# Mutating a nanobody against ThiS

The target is thiamine biosynthesis protein ThiS from Roseateles puraquae.

Target sequence: MSRVCCASTGCSGTAGCWRLLWRRKRCAMPEFFLNQQPQPWREGLSVSALVAEQGHDPAAVATALNGRFLPRSERETTRLQPGDVLTLIQPIAGG

Starting nanobody, numbered sequentially rather than by an antibody scheme: EVQLVESGGGVVQPGGSLRLSCVASRIFALILQRAWYRQTPGNQRDWLATIEMNGEITYADSVKGRFTVSRDNAKNTVYLQMNSLRPEDTALYYCRDNAFDYWGQGTLVTVSS

Here is the predicted structure of the unmutated complex.
Amino acid sequence: MSRVCCASTGCSGTAGCWRLLWRRKRCAMPEFFLNQQPQPWREGLSVSALVAEQGHDPAAVATALNGRFLPRSERETTRLQPGDVLTLIQPIAGG
Amino acid sequence: EVQLVESGGGVVQPGGSLRLSCVASRIFALILQRAWYRQTPGNQRDWLATIEMNGEITYADSVKGRFTVSRDNAKNTVYLQMNSLRPEDTALYYCRDNAFDYWGQGTLVTVSS
């Protein structure tokens, strides 16, 4: 059964509207993109933590966030947001 | 491993134009951030311009309006078009890939009568 997401509803009752709003807000899973692949987003996720979760040596990869180069020194203080586009590459492309 | 190769340098009269090229030896590498610098003997390298992955370009005030950066992502190449050249533009011009700190060997530009 597919979930339905609604932004708002018109309501005259309180309890039923409350439950519908809570359920519908949980239908959408926030995402960011890593090399054009959707990834689950969570609050507080730094680029540094993401690089580590992917199993990369941080010194062996380069990153760009939303089309702008992100230096290694800025990864820990840079928090991903839903919809962000992260590009991660190694010096030698391909394999 | 990855090498940057500058080309297009030469001797030109004041007021002339030159176009420099910077190509990476491995075509598959993305250009995350690449920059142009120049150096005269006894001095540090001066930054001239930077191009981002998204195509945004930033110029040093000393060359803004005279120099233009462009790129060809399919060839992993960045260009520097230099117009209205002056004798003080005489220098060794370097390309740098800022993502991995690769430098080219440089290409010499001489502006003289």

All structures and outcomes here are computed predictions about the interface, not measurements.

## Step 1: L32I, N54Y, F100A

Problem: Binder L32 rests on target A62, T63, A64, F69 and I89, binder N54 shares a backbone hydrogen bond with target G67, and binder F100 covers target V61, A62, I89, Q90 and P91. What do L32I, N54Y and F100A do?

Solution: They are predicted to impair binding severely, leaving no reliable pose. Removing the ring at 100 may cost hydrophobic contact, though any of the three could be responsible.

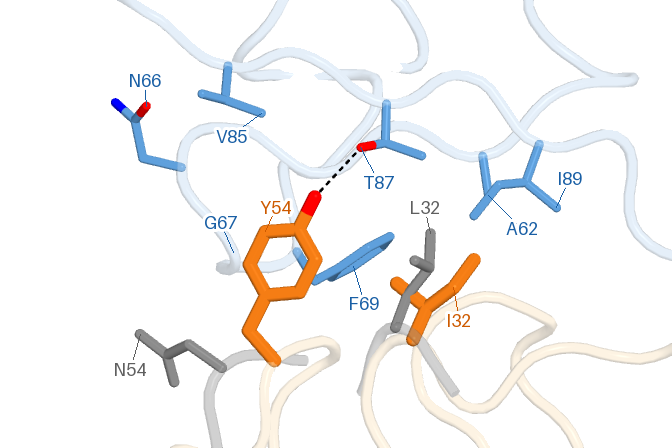
L32I and N54Y near target A62, G67 and F69, with old side chains gray, new ones orange and the target blue. The close-ups each come from a single predicted structure, whose polar contacts are dashed; only those that persist from model to model count as bonds in the text.

## Step 2: A29G, N54T, F100W

Problem: Binder A29 has no steady contact, N54 meets target G67, and F100 covers the target patch around V61. How do A29G, N54T and F100W fare?

Solution: The variant comes out far behind in the prediction, its placement uncertain. Tryptophan may overfill the patch, or threonine may strain the CDR2 turn.

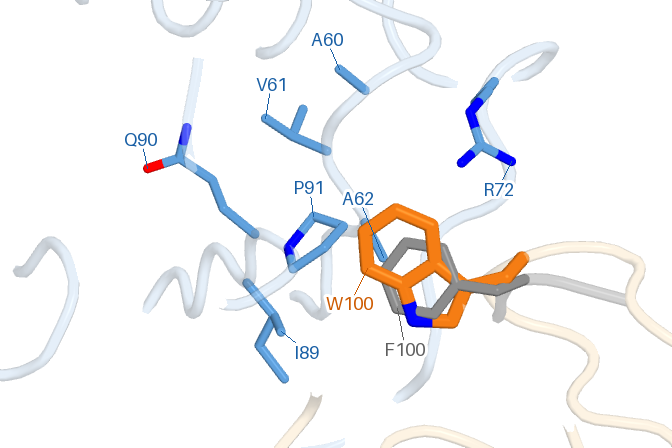
F100W beside target V61, A62 and P91.

## Step 3: F28S, M53L

Problem: Binder F28 has no regular partner, while M53 lies against target G67 and T87. What follows from F28S and M53L?

Solution: The pair is predicted to improve binding and becomes the running best. Binder L53 retains methionine's contacts, including a backbone hydrogen bond to target G67. Binder S28 reaches target I89, while binder R26 loses target I92. Less flexible leucine may fill the same space more economically, but neither mutation is tested alone.

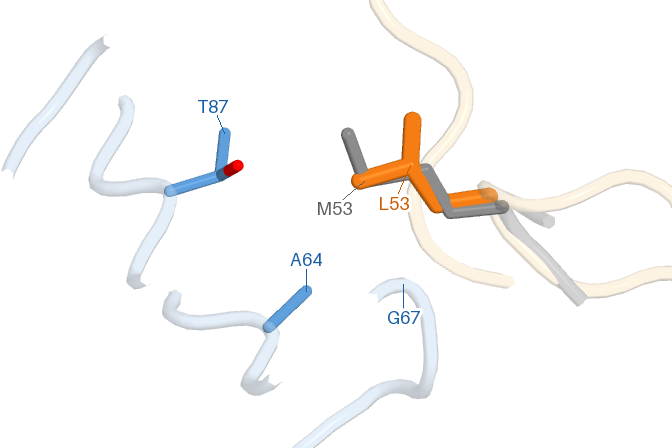
M53L beside target A64, G67 and T87.

## Step 4: L32F, A99K, F100Y

Problem: Binder A99 touches target F69 and hydrogen-bonds through its backbone to target R72, while L32 and F100 share target A62 and I89. What about L32F, A99K and F100Y?

Solution: Predicted binding is greatly impaired, and no dependable pose emerges. All three add bulk, and lysine could bring positive charge near target R72.

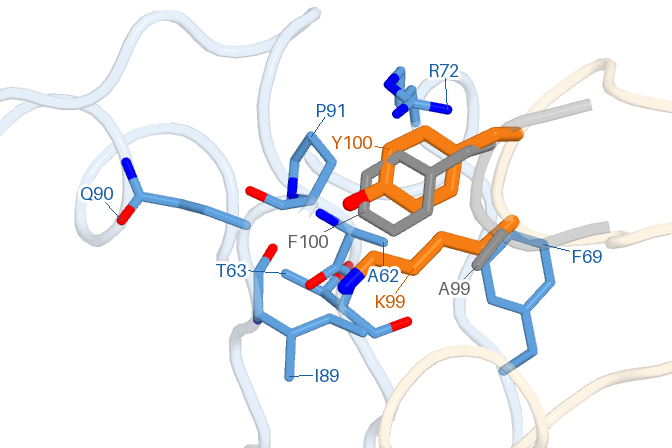
A99K and F100Y, overlaid on the earlier pose, near target F69, R72 and I89.

## Step 5: A29L, E52Q, I57T

Problem: Binder E52 leans on target R68 and hydrogen-bonds to the backbone of target F69; binder A29 and I57 lack steady contacts. Where do A29L, E52Q and I57T lead?

Solution: This design comes out ahead in the prediction and is the new running best. Binder Q52 preserves both interactions, suggesting that charge is unnecessary there. Binder L29 adds a possibly helpful hydrophobic contact with target P91, while T57 still has no partner.

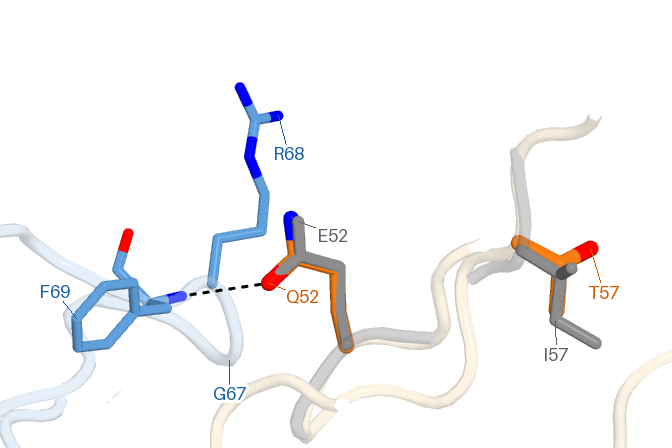
E52Q and I57T near target R68 and F69.

## Step 6: L32F, E56D

Problem: Binder L32 sits over target A62–A64, and E56 now only grazes target R68. What is the effect of L32F and E56D?

Solution: The prediction puts them far behind, without a trustworthy pose. The ring may crowd the target strand, and shorter aspartate may miss the arginine.

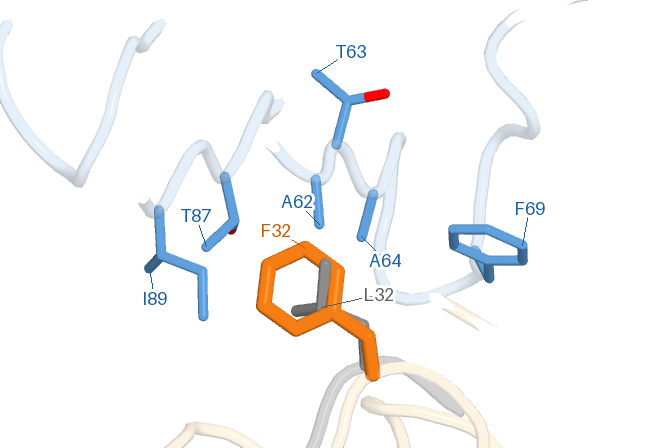
L32F among target A62, A64 and F69.

## Step 7: I31P, Q33E

Problem: Binder I31 makes no lasting contact, and Q33 rests against target F69. How does the interface respond to I31P and Q33E?

Solution: Binding is predicted to improve, so both join the running best. Binder E33 stays on target F69 and P31 gains no partner, leaving the gain unexplained by their contacts. Proline might stiffen CDR1 in a useful shape.

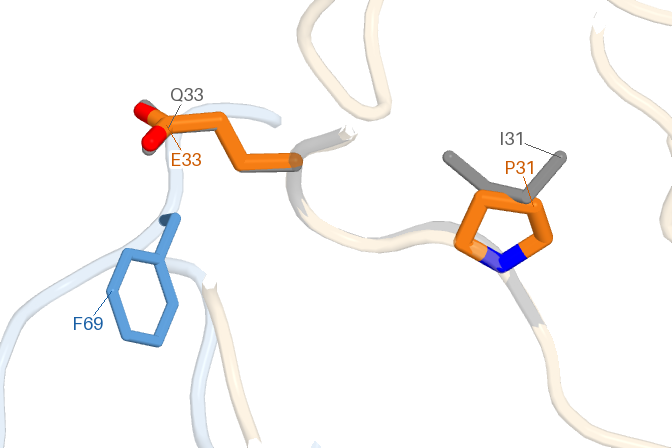
I31P and Q33E with target F69.

## Step 8: L30S, N54E

Problem: Binder L30 touches target I89, and N54 pairs with the backbone of target G67. What happens with L30S and N54E?

Solution: They are predicted to impair binding heavily, and the pose becomes uncertain. Serine gives up hydrophobic surface, and glutamate may suit the turn less well than asparagine.

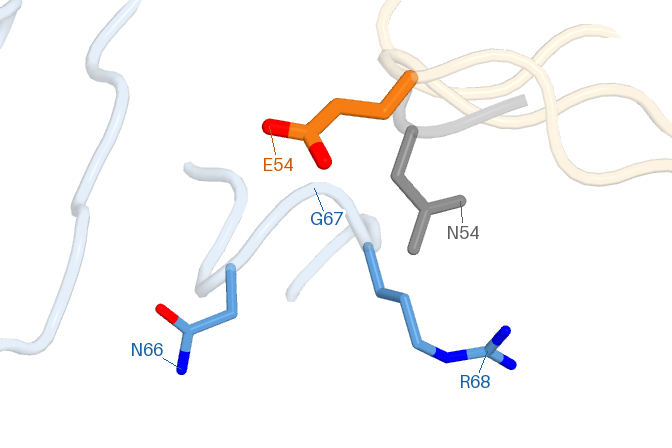
N54E beside target N66, G67 and R68.

## Step 9: F100V, Y102K

Problem: Binder F100 covers target V61, A62, I89 and P91, and binder Y102 just brushes that proline. How do F100V and Y102K compare?

Solution: They come out far behind in the prediction, with no convincing placement. Valine is hydrophobic but probably too short to span the patch; lysine may also contribute.

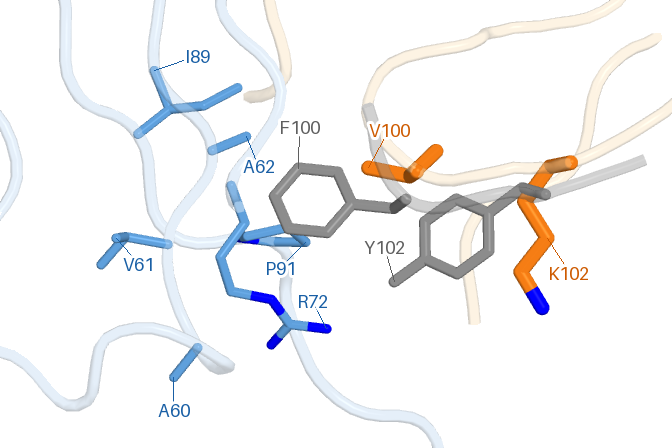
F100V and Y102K near target V61, I89 and P91.

## Step 10: E33Y, E56I, F100G

Problem: Binder E33 touches target F69, E56 forms a salt bridge with target R68, and F100 covers the target's V61 patch. What comes of E33Y, E56I and F100G?

Solution: Predicted binding suffers badly, and no reliable complex emerges. Isoleucine cannot make the salt bridge and glycine has no side chain, so several losses may combine.

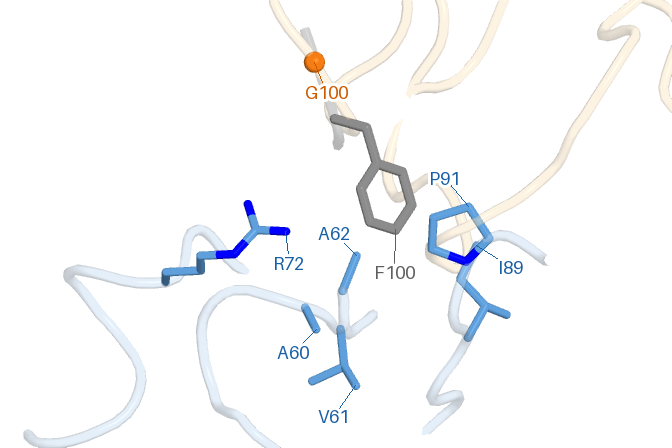
F100G, overlaid on the earlier pose, near target V61, A62 and P91.

## Step 11: L32A, L53R

Problem: Binder L32 lies between target F69 and I89, and L53 against target G67 and T87. What do L32A and L53R bring?

Solution: The pair falls far behind in the prediction and cannot be placed with confidence. Alanine probably leaves a gap, while arginine puts a long, charged chain where leucine fitted.

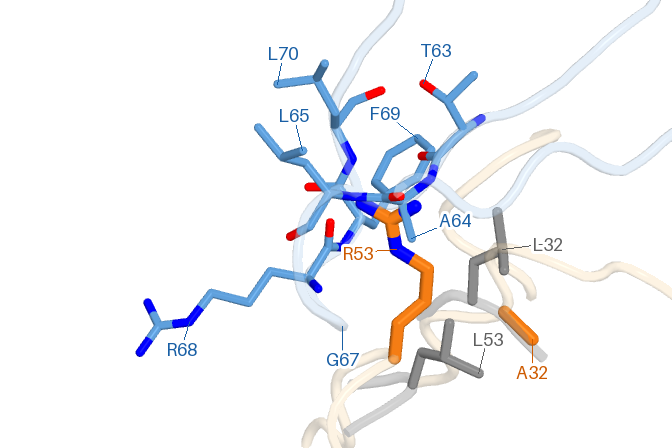
L32A and L53R, overlaid on the earlier pose, near target A64, G67 and F69.

## Step 12: I27L, E33V

Problem: Binder I27 now contacts target P91, and E33 contacts target F69. Which way do I27L and E33V move the design?

Solution: They are predicted to impair binding. Both new residues keep the same partners, so the contacts offer no explanation.

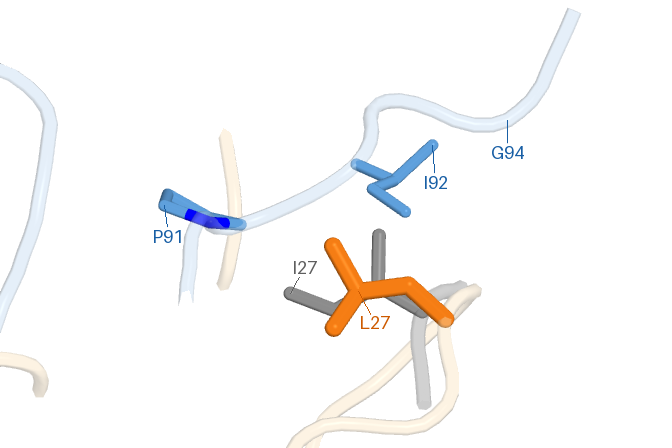
I27L beside target P91 and I92.

## Step 13: L29A, L32F

Problem: Binder L29 only skims target I89 and P91, while L32 lies over target A62–A64. What results from L29A and L32F?

Solution: Predicted binding is much poorer, with no settled pose. L32F has now accompanied large losses in different combinations, suggesting that a ring fits badly here.

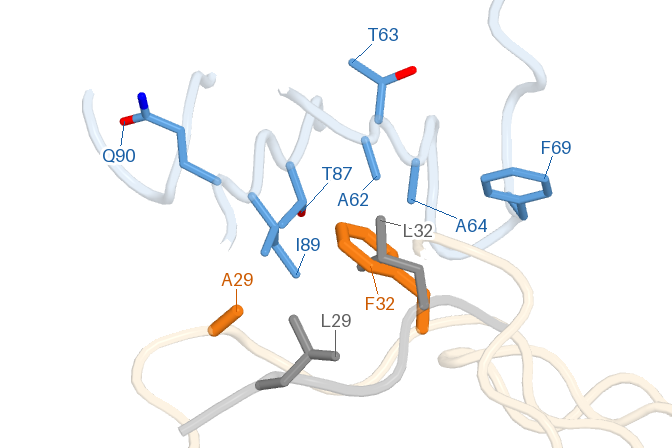
L29A and L32F near target A62, F69 and I89.

## Step 14: L29F, L32V, L53T

Problem: Binder L29 grazes target P91, L32 meets target A64 and F69, and L53 meets target G67 and T87. How do L29F, L32V and L53T perform?

Solution: The variant lands far behind in the prediction, its orientation unresolved. Valine and threonine are shorter than leucine and branch nearer the backbone, which may spoil the fit.

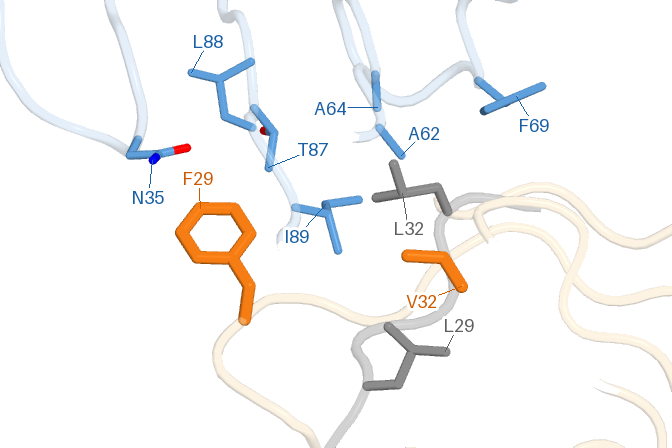
L29F and L32V near target A62, F69 and I89.

## Step 15: S28L, L29D

Problem: Binder S28 no longer has a steady contact, and L29 lightly touches target I89 and P91. What changes with S28L and L29D?

Solution: Binding is predicted to be greatly impaired. Binder L28 reaches target P91 while binder I27 loses it, and binder D29 presses against target I89. Charge against that hydrophobic side chain is a plausible cost.

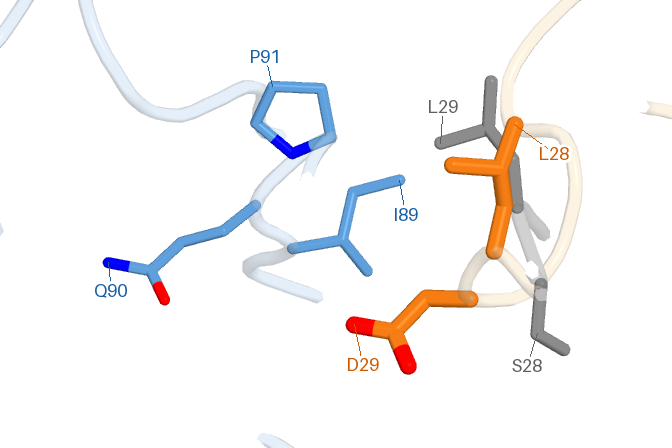
S28L and L29D beside target I89, Q90 and P91.

## Step 16: S28L, L29S, L32F

Problem: Binder S28 has no regular partner, L29 skims target P91, and L32 sits on target A62–A64. What about S28L, L29S and L32F?

Solution: The trio comes out far behind in the prediction, lacking a credible pose. Crowding at 32 is again a suspect, though S28L also appeared in the previous loss.

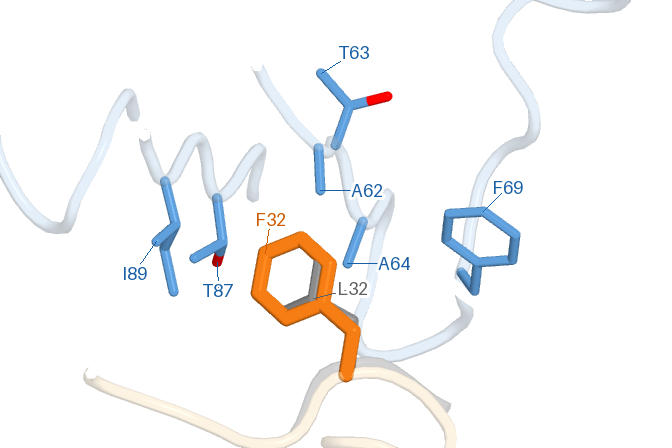
L32F beside target A62, A64 and I89.

## Step 17: L53V, Y102F

Problem: Binder L53 contacts target G67 and T87, and Y102 has only a glancing contact with target P91. What do L53V and Y102F do?

Solution: They are predicted to impair binding sharply. Binder V53 still touches target G67 but loses both that backbone hydrogen bond and target T87. These losses probably outweigh binder F102's firmer contact with target P91.

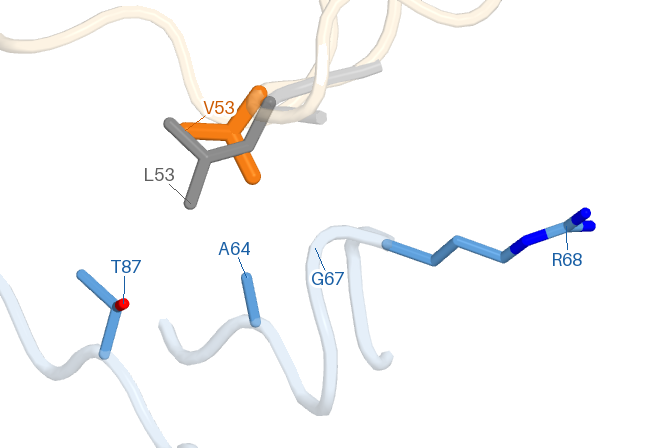
L53V near target G67 and T87.

## What the predictions favor

The best design is that of step 7, carrying F28S, A29L, I31P, Q33E, E52Q, M53L and I57T. It comes out far ahead of the start, with a confidently predicted interface.

Final sequence: EVQLVESGGGVVQPGGSLRLSCVASRISLLPLERAWYRQTPGNQRDWLATIQLNGETTYADSVKGRFTVSRDNAKNTVYLQMNSLRPEDTALYYCRDNAFDYWGQGTLVTVSS

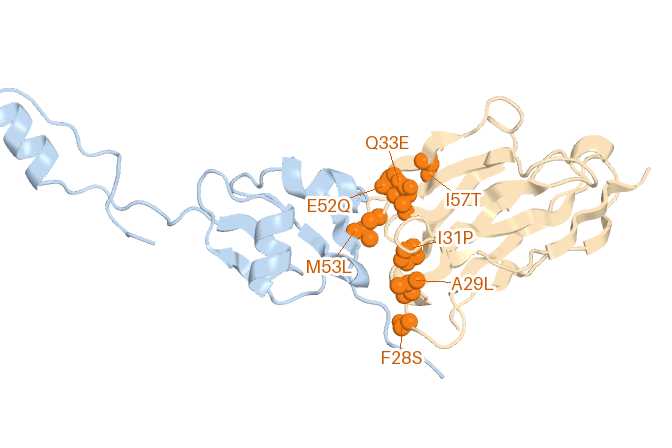
The final complex, with the target pale blue, the binder pale orange and mutated side chains as orange spheres.

The predictions favor closely fitted hydrophobic residues: binder L32 over target A62–A64, F69 and I89, and binder F100 over target V61, A62, I89 and P91. Every variant changing either loses badly, although always alongside other mutations. Binder L30 and I27 extend this coverage at target I89 and P91.

Along the target's G67–F69 loop, they favor backbone hydrogen bonds from binder L53 and N54 to target G67, with leucine long enough to reach target T87. Binder Q52 supplies a hydrogen bond to the target F69 backbone, and acidic E56 pairs with target R68. Binder E33 and small A99 rest on target F69, with A99's backbone also bonding to target R72.

On this evidence, avoid resizing binder positions 32 and 100, placing short branched residues or arginine at 53, replacing N54, or setting charge against target I89.